# Substitutions in a nanobody that binds a RidA family protein

The target is a RidA family protein from bacteria.

Target sequence: MSLKAPLTHPRQHIFSGSSYEEQAGYARAVVVKDQIFVSGTVGIDFKTGKLPESAKEQAEVALNTIESALVKADSGLQDVVRVRVFIPDPEDVASVSSVLKARLGFTRPANTTVCTALAVSGCLVEIEAEALRGSGIPNP

Starting nanobody, numbered sequentially from its first residue: QVQLVESGGGLVQAGGSLRLSCAASGFTVLTWSIYWYRQAPGKEREWVAAIIANSDTTEYADSVKGRFTISRDNAKNTVYLQMNSLKPEDTAVYYCYVLYGGYYWGQGTQVTVSA

This is the structural model for those sequences.
């Protein structure tokens, strides 16, 4: 029998408006202290339901959703320290990587990119991110 | 070269309004996320509002939600911060910021809200 009191590290849960979050019981991001864990995010625009045709455009939409979640956590893309990128078709790796370089490349996050099937039909990329609040912006 | 120039700051009484402008050059304001930050004397810089790349998605700090509105005018390559119902605690230097292949800040514009 443990006599330890439960640890009280309050979580903040951030939601993007995706119905998947409610249906599968997850948050877009979970914030604990300065760490921000952003769920695997596909390239669906959750406001419109639109899924762009190309992996490149889907990567842009996914990163916009991730950025919005980070901003709600008093952070931003500059604070991303790790990404995991899941791409069904190896032919799309270069175009998705160019998007990551443009949006995240100046801070050089840790990266895992693998080719694998995705859970959502029509999705060509899924991006998971971890951020450490305040790690990426120098003061002016 | 990338440049951001803020304007529209000034002295205003509590309850008043101001509109700040962030004029951009060297990139297109539609295609990159643009942020407003502020820094009060003796305090850390804090995020105020953001407008997300290639979208109309906007996000606000809780302290300004419902009072401030960020928008962009693509034809003028400019982002605005409409500040309504101003309070003395909104007194700060306001900076716009873009993450465009690097960290780019404007020089800031002073907003002073008198009681």
């Amino acid at each position: 029998m443990s006599l330890k009191a439960p640890l009280t590290h309050p979580r903040q849960h951030i939601f993007s408006g995706s119905s998947y979050e409610e249906q599968a019981g997850y948050a877009r991001a979970v914030v604990v202290k300065d760490q921000i864990f952003v769920s695997g995010t596909v390239g669906i625009d959750f406001k419109t339901g639109k899924l762009p045709e190309s992996a490149k455009e889907q990567a842009e939409v996914a990163l916009n959703t991730i950025e919005s979640a980070l901003v709600k956590a008093d952070s931003g893309l500059q604070d991303v320290v790790r990404v995991r990128v899941f791409i069904p078709d190896p032919e799309d790796v270069a175009s998705v990587s160019s998007v990551l370089k443009a949006r995240l490349g100046f801070t050089r996050p840790a990266n895992t990119t693998v080719c694998t099937a995705l859970a959502v039909s029509g999705c060509l990329v899924e991006i998971e991110a971890e951020a450490l609040r305040g790690s990426g912006i120098p003061n002016p | 070269q990338v440049q951001l120039v803020e304007s529209g700051g000034g002295l205003v009484q509590a309850g008043g309004s101001l509109r700040l402008s962030c004029a951009a050059s060297g990139f297109t304001v539609l295609t990159w996320s643009i942020y407003w930050y502020r820094q009060a004397p003796g305090k850390e810089r804090e995020w105020v509002a953001a407008i997300i790349a290639n979208s109309d998605t906007t996000e606000y700090a809780d302290s300004v939600k419902g009072r401030f509105t960020i928008s962009r005018d693509n034809a003028k390559n400019t982002v605005y911060l409409q500040m309504n119902s101003l309070k003395p605690e909104d007194t700060a230097v306001y900076y716009c910021y873009v993450l465009y292949g690097g960290y780019y800040w404007g020089q800031g514009t002073q907003v002073t809200v008198s009681a």

All structures and binding effects described here are computed predictions; none has been measured.

1. Might the Ser55Gln/Tyr103Arg variant be expected to bind the target more poorly? Yes, much poorer binding is expected than for the parent sequence, which here is the starting nanobody. Ser55, in CDR2, has no steady contact with the target. Tyr103, in CDR3, lies against target residues Phe106, Gly136, Ile137 and Pro138, and its side chain hydrogen-bonds to the backbone of Gly136. The variant has no reliable modelled placement, so its new contacts are unknown, and the pair alone cannot show which substitution does the damage. The parent sequence is kept.

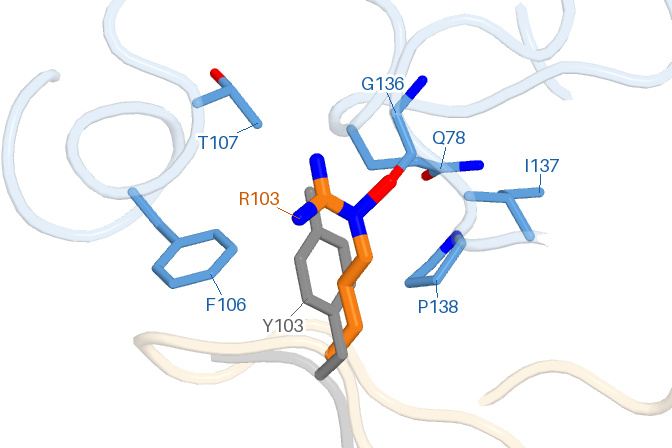
Close-up of Tyr103Arg, with the old side chain in gray, the new one in orange and target residues including Phe106, Gly136, Ile137 and Pro138 in blue. Dashes in these pictures mark polar contacts in a single prediction; the text follows the consensus of the predictions, so the two can differ.

2. Does Asn54Leu hurt the binder's binding? Yes, it is predicted to hurt binding. Asn54 sits in CDR2 and only grazes the target's Asn64, and Leu54 does no more. Elsewhere, the binder's Leu99 loses its contact with the target's Phe106. One plausible reason is polarity: leucine gives up a polar group beside a polar target residue and finds no nonpolar partner in return. The parent sequence is unchanged.

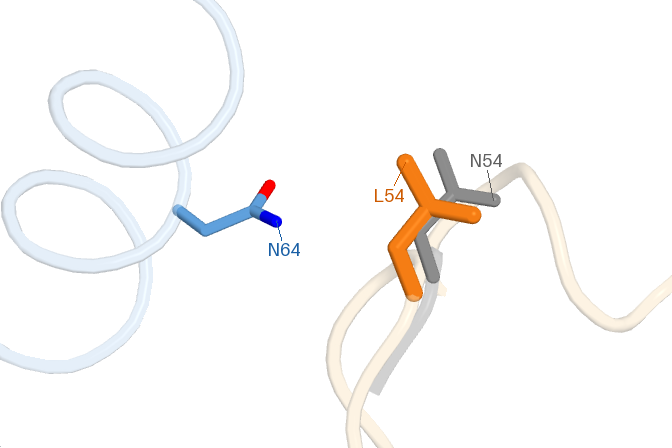
Close-up of Asn54Leu beside the target's Asn64.

3. How would Ile52Phe change the binder's engagement with the target? It leaves predicted engagement about unchanged. Ile52, in CDR2, rests on the target's Asn64 and Glu67; the larger Phe52 covers both and reaches Ser68 as well. Nearby, the backbone of the binder's Thr58 gains a hydrogen bond to the target's Lys47, and the binder's Glu59 gains a salt bridge with that same lysine. These additions look favorable, yet the contacts don't show why they bring no predicted gain. The substitution is not carried forward.

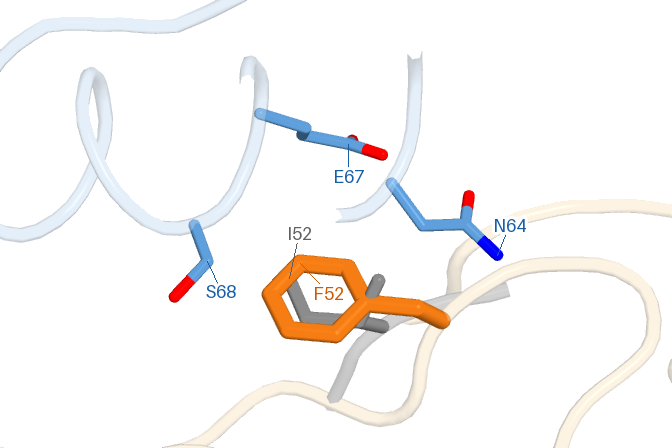
Close-up of Ile52Phe with the target's Asn64, Glu67 and Ser68.

4. What's the effect of Ser55Gln on binding to the target? Neutral, by prediction. Ser55 has no steady contact, while the longer Gln55 lightly touches the target's Asp45, Val61 and Asn64. The binder's Ile52 picks up contact with Ser68, but its Trp105 loses Pro140, so small gains and losses may offset each other. Because this substitution alone is neutral, Tyr103Arg becomes the likelier source of the loss in the first variant, though an effect of the combination can't be excluded. The parent sequence stays as it was.

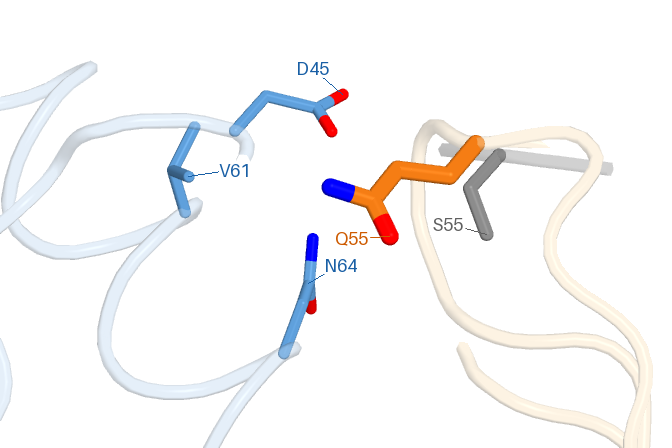
Close-up of Ser55Gln with the target's Asp45, Val61 and Asn64.

5. Assess whether the Ser33Gly variant is likely to gain or lose affinity for the target. It is likely to lose affinity, according to the prediction. Ser33, in CDR1, hydrogen-bonds to the target's Glu67. Glycine has no side chain with which to make that bond, which probably contributes to the loss. The variant's own placement is too uncertain to reveal any further changes. Ser33 remains in the parent sequence.

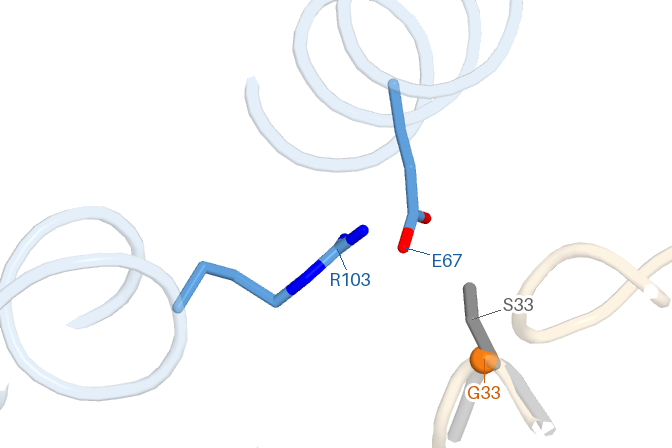
Close-up of Ser33Gly with the target's Glu67 and Arg103.

6. Could you be kind and say whether after Ser33Asp the binder attaches to the target better than before? No, it is predicted to attach far less well. The serine it replaces is the hydrogen-bonding partner of the target's Glu67. Aspartate is normally negatively charged, as is glutamate, so repulsion between the two is a reasonable inference. No dependable modelled placement exists to confirm it. The parent sequence again keeps Ser33.

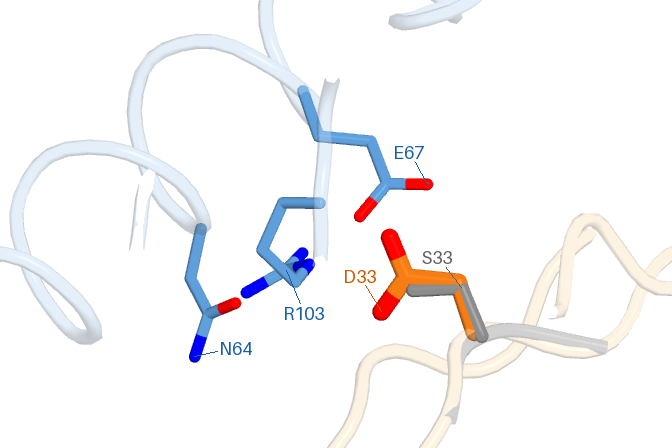
Close-up of Ser33Asp laid onto the earlier design's pose, with the target's Asn64, Glu67 and Arg103.

7. Might the Tyr103Asp variant be expected to bind the target more poorly? Yes, much poorer binding is expected. Tyr103 spreads an aromatic ring over a largely nonpolar stretch of the target, Phe106, Gly136, Ile137 and Pro138, and hydrogen-bonds to the backbone of Gly136. Aspartate is shorter and negatively charged, so it probably offers that surface little. The model cannot place this variant confidently, so the replacement contacts remain unknown. Tyr103 stays.

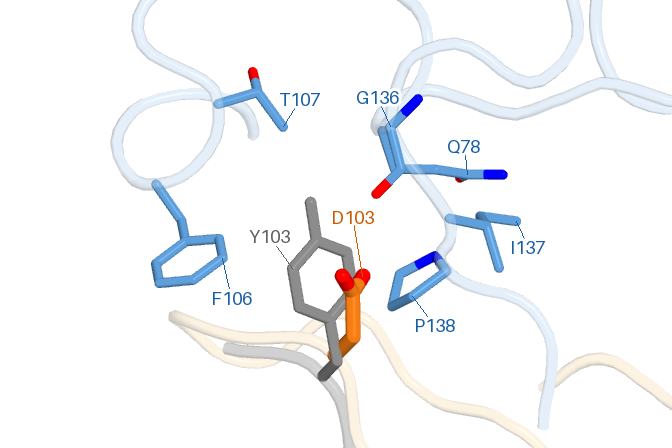
Close-up of Tyr103Asp with target residues including Phe106, Gly136, Ile137 and Pro138.

8. Does Ile52Val hurt the binder's binding? Yes, it is predicted to hurt binding badly. Ile52 rests on the target's Asn64 and Glu67. Valine is also nonpolar but slightly smaller, so it may fill this spot less well. That is a modest change for so large a predicted drop, and without a trustworthy placement the contacts cannot account for it. Ile52 is retained.

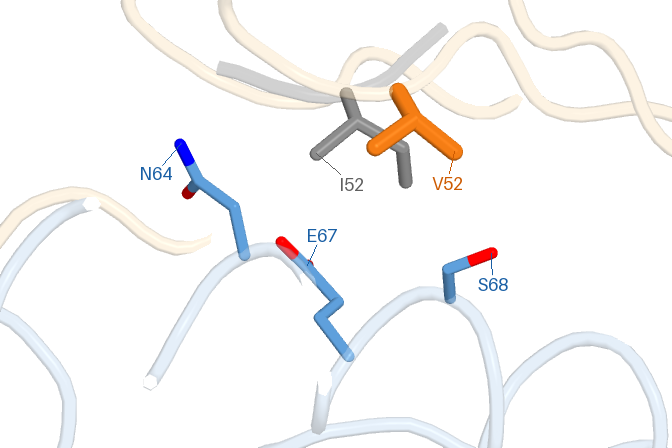
Close-up of Ile52Val with the target's Asn64, Glu67 and Ser68.

9. How would Tyr35Leu change the binder's engagement with the target? It is predicted to strengthen engagement. Tyr35, in CDR1, hydrogen-bonds to the target's Glu67 and lies against Val71. Leu35 gives up the hydrogen bond and touches Val71 only lightly. Fewer contacts accompany a better prediction, so the contacts do not explain this gain. Leu35 is carried forward into the parent sequence.

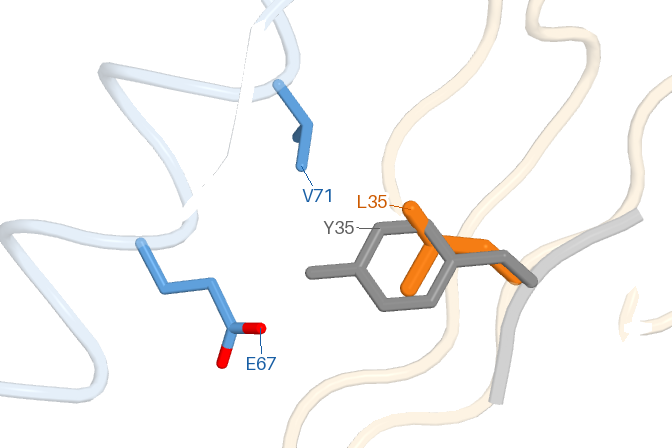
Close-up of Tyr35Leu with the target's Glu67 and Val71.

10. What's the effect of Leu99Lys/Gly102Pro on binding to the target? Negative, and by a large predicted margin. Both residues are in CDR3. Leu99 nestles against the target's Leu77, Gln78 and Phe106, while Gly102 just brushes Phe106. Lysine would bring a positive charge to a mostly nonpolar pocket, a likely handicap, but proline's rigidity could matter too. The variant has no reliable placement, and the two effects are not separated. Neither substitution is kept.

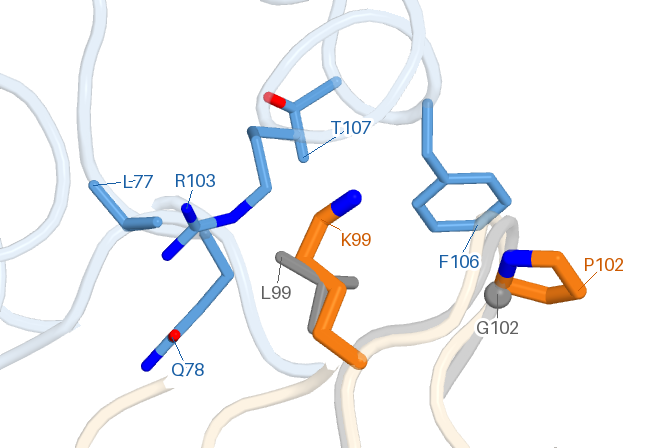
Close-up of Leu99Lys/Gly102Pro laid onto the earlier design's pose, with target residues including Leu77, Gln78 and Phe106.

11. Assess whether the Ile52Phe variant, now built on the parent sequence with Leu35, is likely to gain or lose affinity for the target. It is likely to gain affinity, by prediction. Phe52 again covers Asn64 and Glu67 and adds Ser68, as its larger ring plausibly allows. The binder's Thr57 gains a hydrogen bond to the target's Asp45, the Thr58 backbone gains one to Lys47, and Glu59 gains a salt bridge with Lys47. In exchange, the binder's Arg45 leaves Pro140 and Glu59 leaves Ser68. The same substitution was neutral beside Tyr35, so its value seems to depend on context. Phe52 joins Leu35 in the parent sequence.

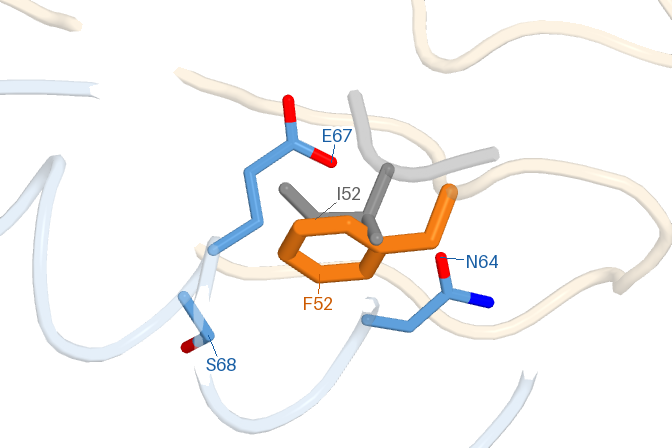
Close-up of Ile52Phe with the target's Asn64, Glu67 and Ser68.

12. Could you be kind and say whether after Leu35Tyr/Tyr103Ile the binder attaches to the target better than before? No, it is predicted to attach far less well. Tyr35 regains the hydrogen bond to the target's Glu67 and contacts both Glu67 and Val71, and the binder's Glu59 regains a hydrogen bond to Ser68. At the other site, Tyr103 had touched Gln78, Phe106 and residues 136 to 139 of the target, with a side-chain hydrogen bond to the backbone of Ile137 and a backbone hydrogen bond to Asn139. Ile103 keeps only Gln78 and Ile137. Isoleucine's side chain cannot hydrogen-bond, so the CDR3 losses may dominate, but the pair does not prove it. Leu35 and Tyr103 stay.

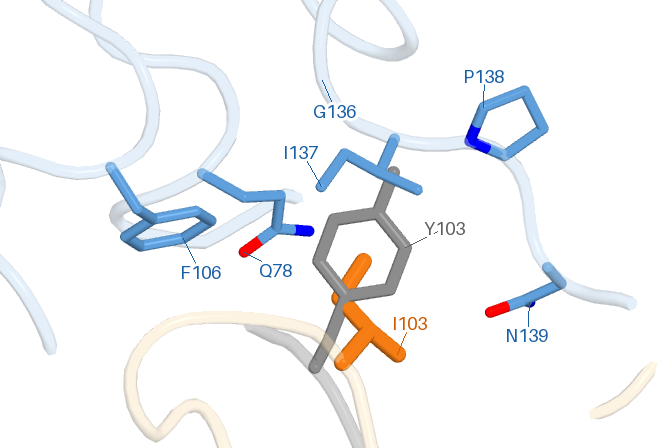
Close-up of Tyr103Ile with target residues including Gln78, Phe106, Ile137 and Asn139.

13. Might the Gly101Lys/Tyr103Arg variant be expected to bind the target more poorly? No; it is expected to bind better. Lys101, in CDR3, lightly touches the target's Phe106 and Pro140, where Gly101 grazed Phe106 alone. Arg103 gives up much of tyrosine's packing but still lies against Gln78, and it retains both the side-chain hydrogen bond to the backbone of Ile137 and the backbone hydrogen bond to Asn139. The binder's Tyr97 loses a hydrogen bond to Gln78. Arginine's polar side chain suits the bond it keeps, but the contacts do not explain the net gain, nor how the pair shares it. Both substitutions enter the parent sequence.

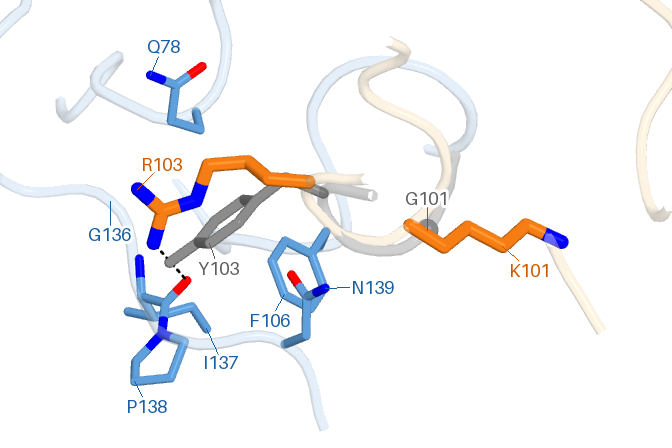
Close-up of Gly101Lys/Tyr103Arg with target residues including Gln78, Phe106, Ile137 and Asn139.

14. Does Leu35His hurt the binder's binding? No, predicted binding is essentially unchanged. Leu35 lies against the target's Val71; His35 leaves it and instead contacts and hydrogen-bonds to Glu67. The binder's Tyr97 also regains its hydrogen bond to Gln78. A polar partnership apparently replaces a nonpolar one at no net cost or benefit. Leu35 is kept.

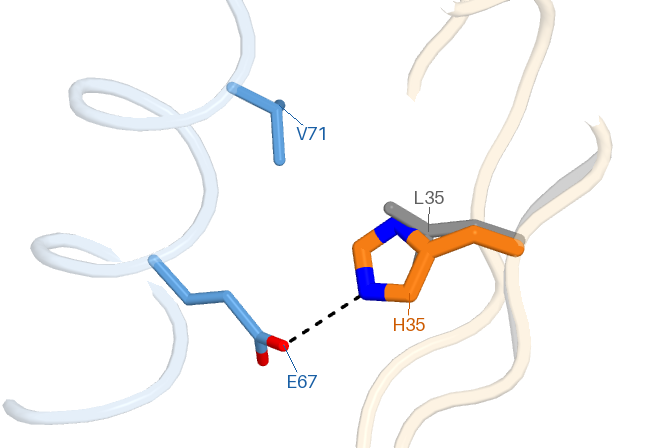
Close-up of Leu35His with the target's Glu67 and Val71.

15. How would Ala53Leu/Ser55Gly change the binder's engagement with the target? It is predicted to weaken engagement greatly. Both residues are in CDR2. Ala53 makes a backbone hydrogen bond to the target's Asn64, which disappears as Leu53 moves against the target's Glu60 and Arg103. Gly55 loses the light touch Ser55 had on Asn64. The binder's Ser33 also loses a hydrogen bond to the target's Arg103, and Glu59 its packing on Lys72, while Tyr97 gains a bond to Gln78. Bulky, nonpolar leucine probably sits poorly beside charged residues, though the two substitutions are not separated. Neither is carried forward.

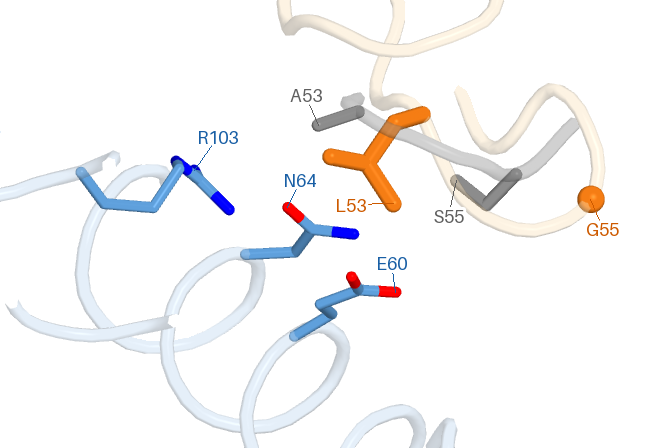
Close-up of Ala53Leu/Ser55Gly with the target's Glu60, Asn64 and Arg103.

The best design overall is therefore the parent sequence left by the Gly101Lys/Tyr103Arg variant. It carries Tyr35Leu, Ile52Phe, Gly101Lys and Tyr103Arg, and its predicted binding is far better than that of the starting nanobody.

Final sequence: QVQLVESGGGLVQAGGSLRLSCAASGFTVLTWSILWYRQAPGKEREWVAAIFANSDTTEYADSVKGRFTISRDNAKNTVYLQMNSLKPEDTAVYYCYVLYKGRYWGQGTQVTVSA

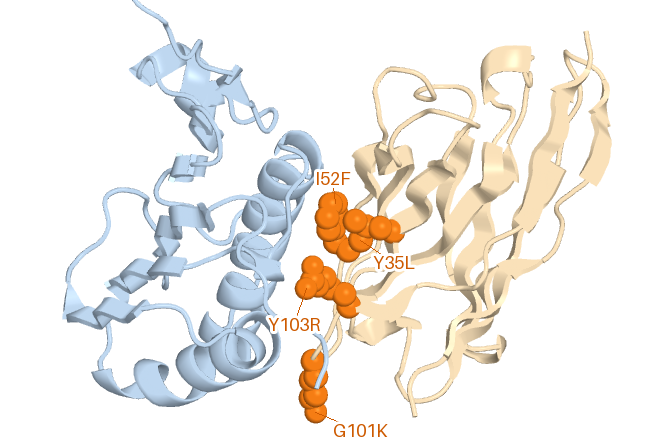
The whole final complex, with the target in pale blue, the binder in pale orange and the side chains that differ from the start as orange spheres.

What does this target want from a binder? In CDR1, the predictions favor a small, neutral hydrogen-bonding residue at position 33, facing the target's Glu67; losing the side chain hurts, and adding a negative charge hurts more. At position 35, leucine is favored over the original tyrosine, and histidine does about as well as leucine.

In CDR2, position 52 favors a sizeable nonpolar side chain over Asn64 and Glu67: phenylalanine matches or beats isoleucine depending on context, while valine fares badly. Asn54 is better kept than made leucine. Position 55 tolerates glutamine, and small Ala53 looks worth keeping, though its replacement was tried only alongside another change. Glu59, never varied, suits the target's Lys47 and Lys72 through opposite charge.

In CDR3, Leu99 fits the pocket formed by Leu77 and Gln78, and a charge there is best avoided, with the caution that lysine was tested only together with Pro102. Position 103 depends on its surroundings. Aspartate is disfavored, and isoleucine fared badly in a pair. Arginine is favored only with Lys101 in the improved background, having failed earlier in a different pair. The predictions thus favor retesting a substitution when its neighbors change.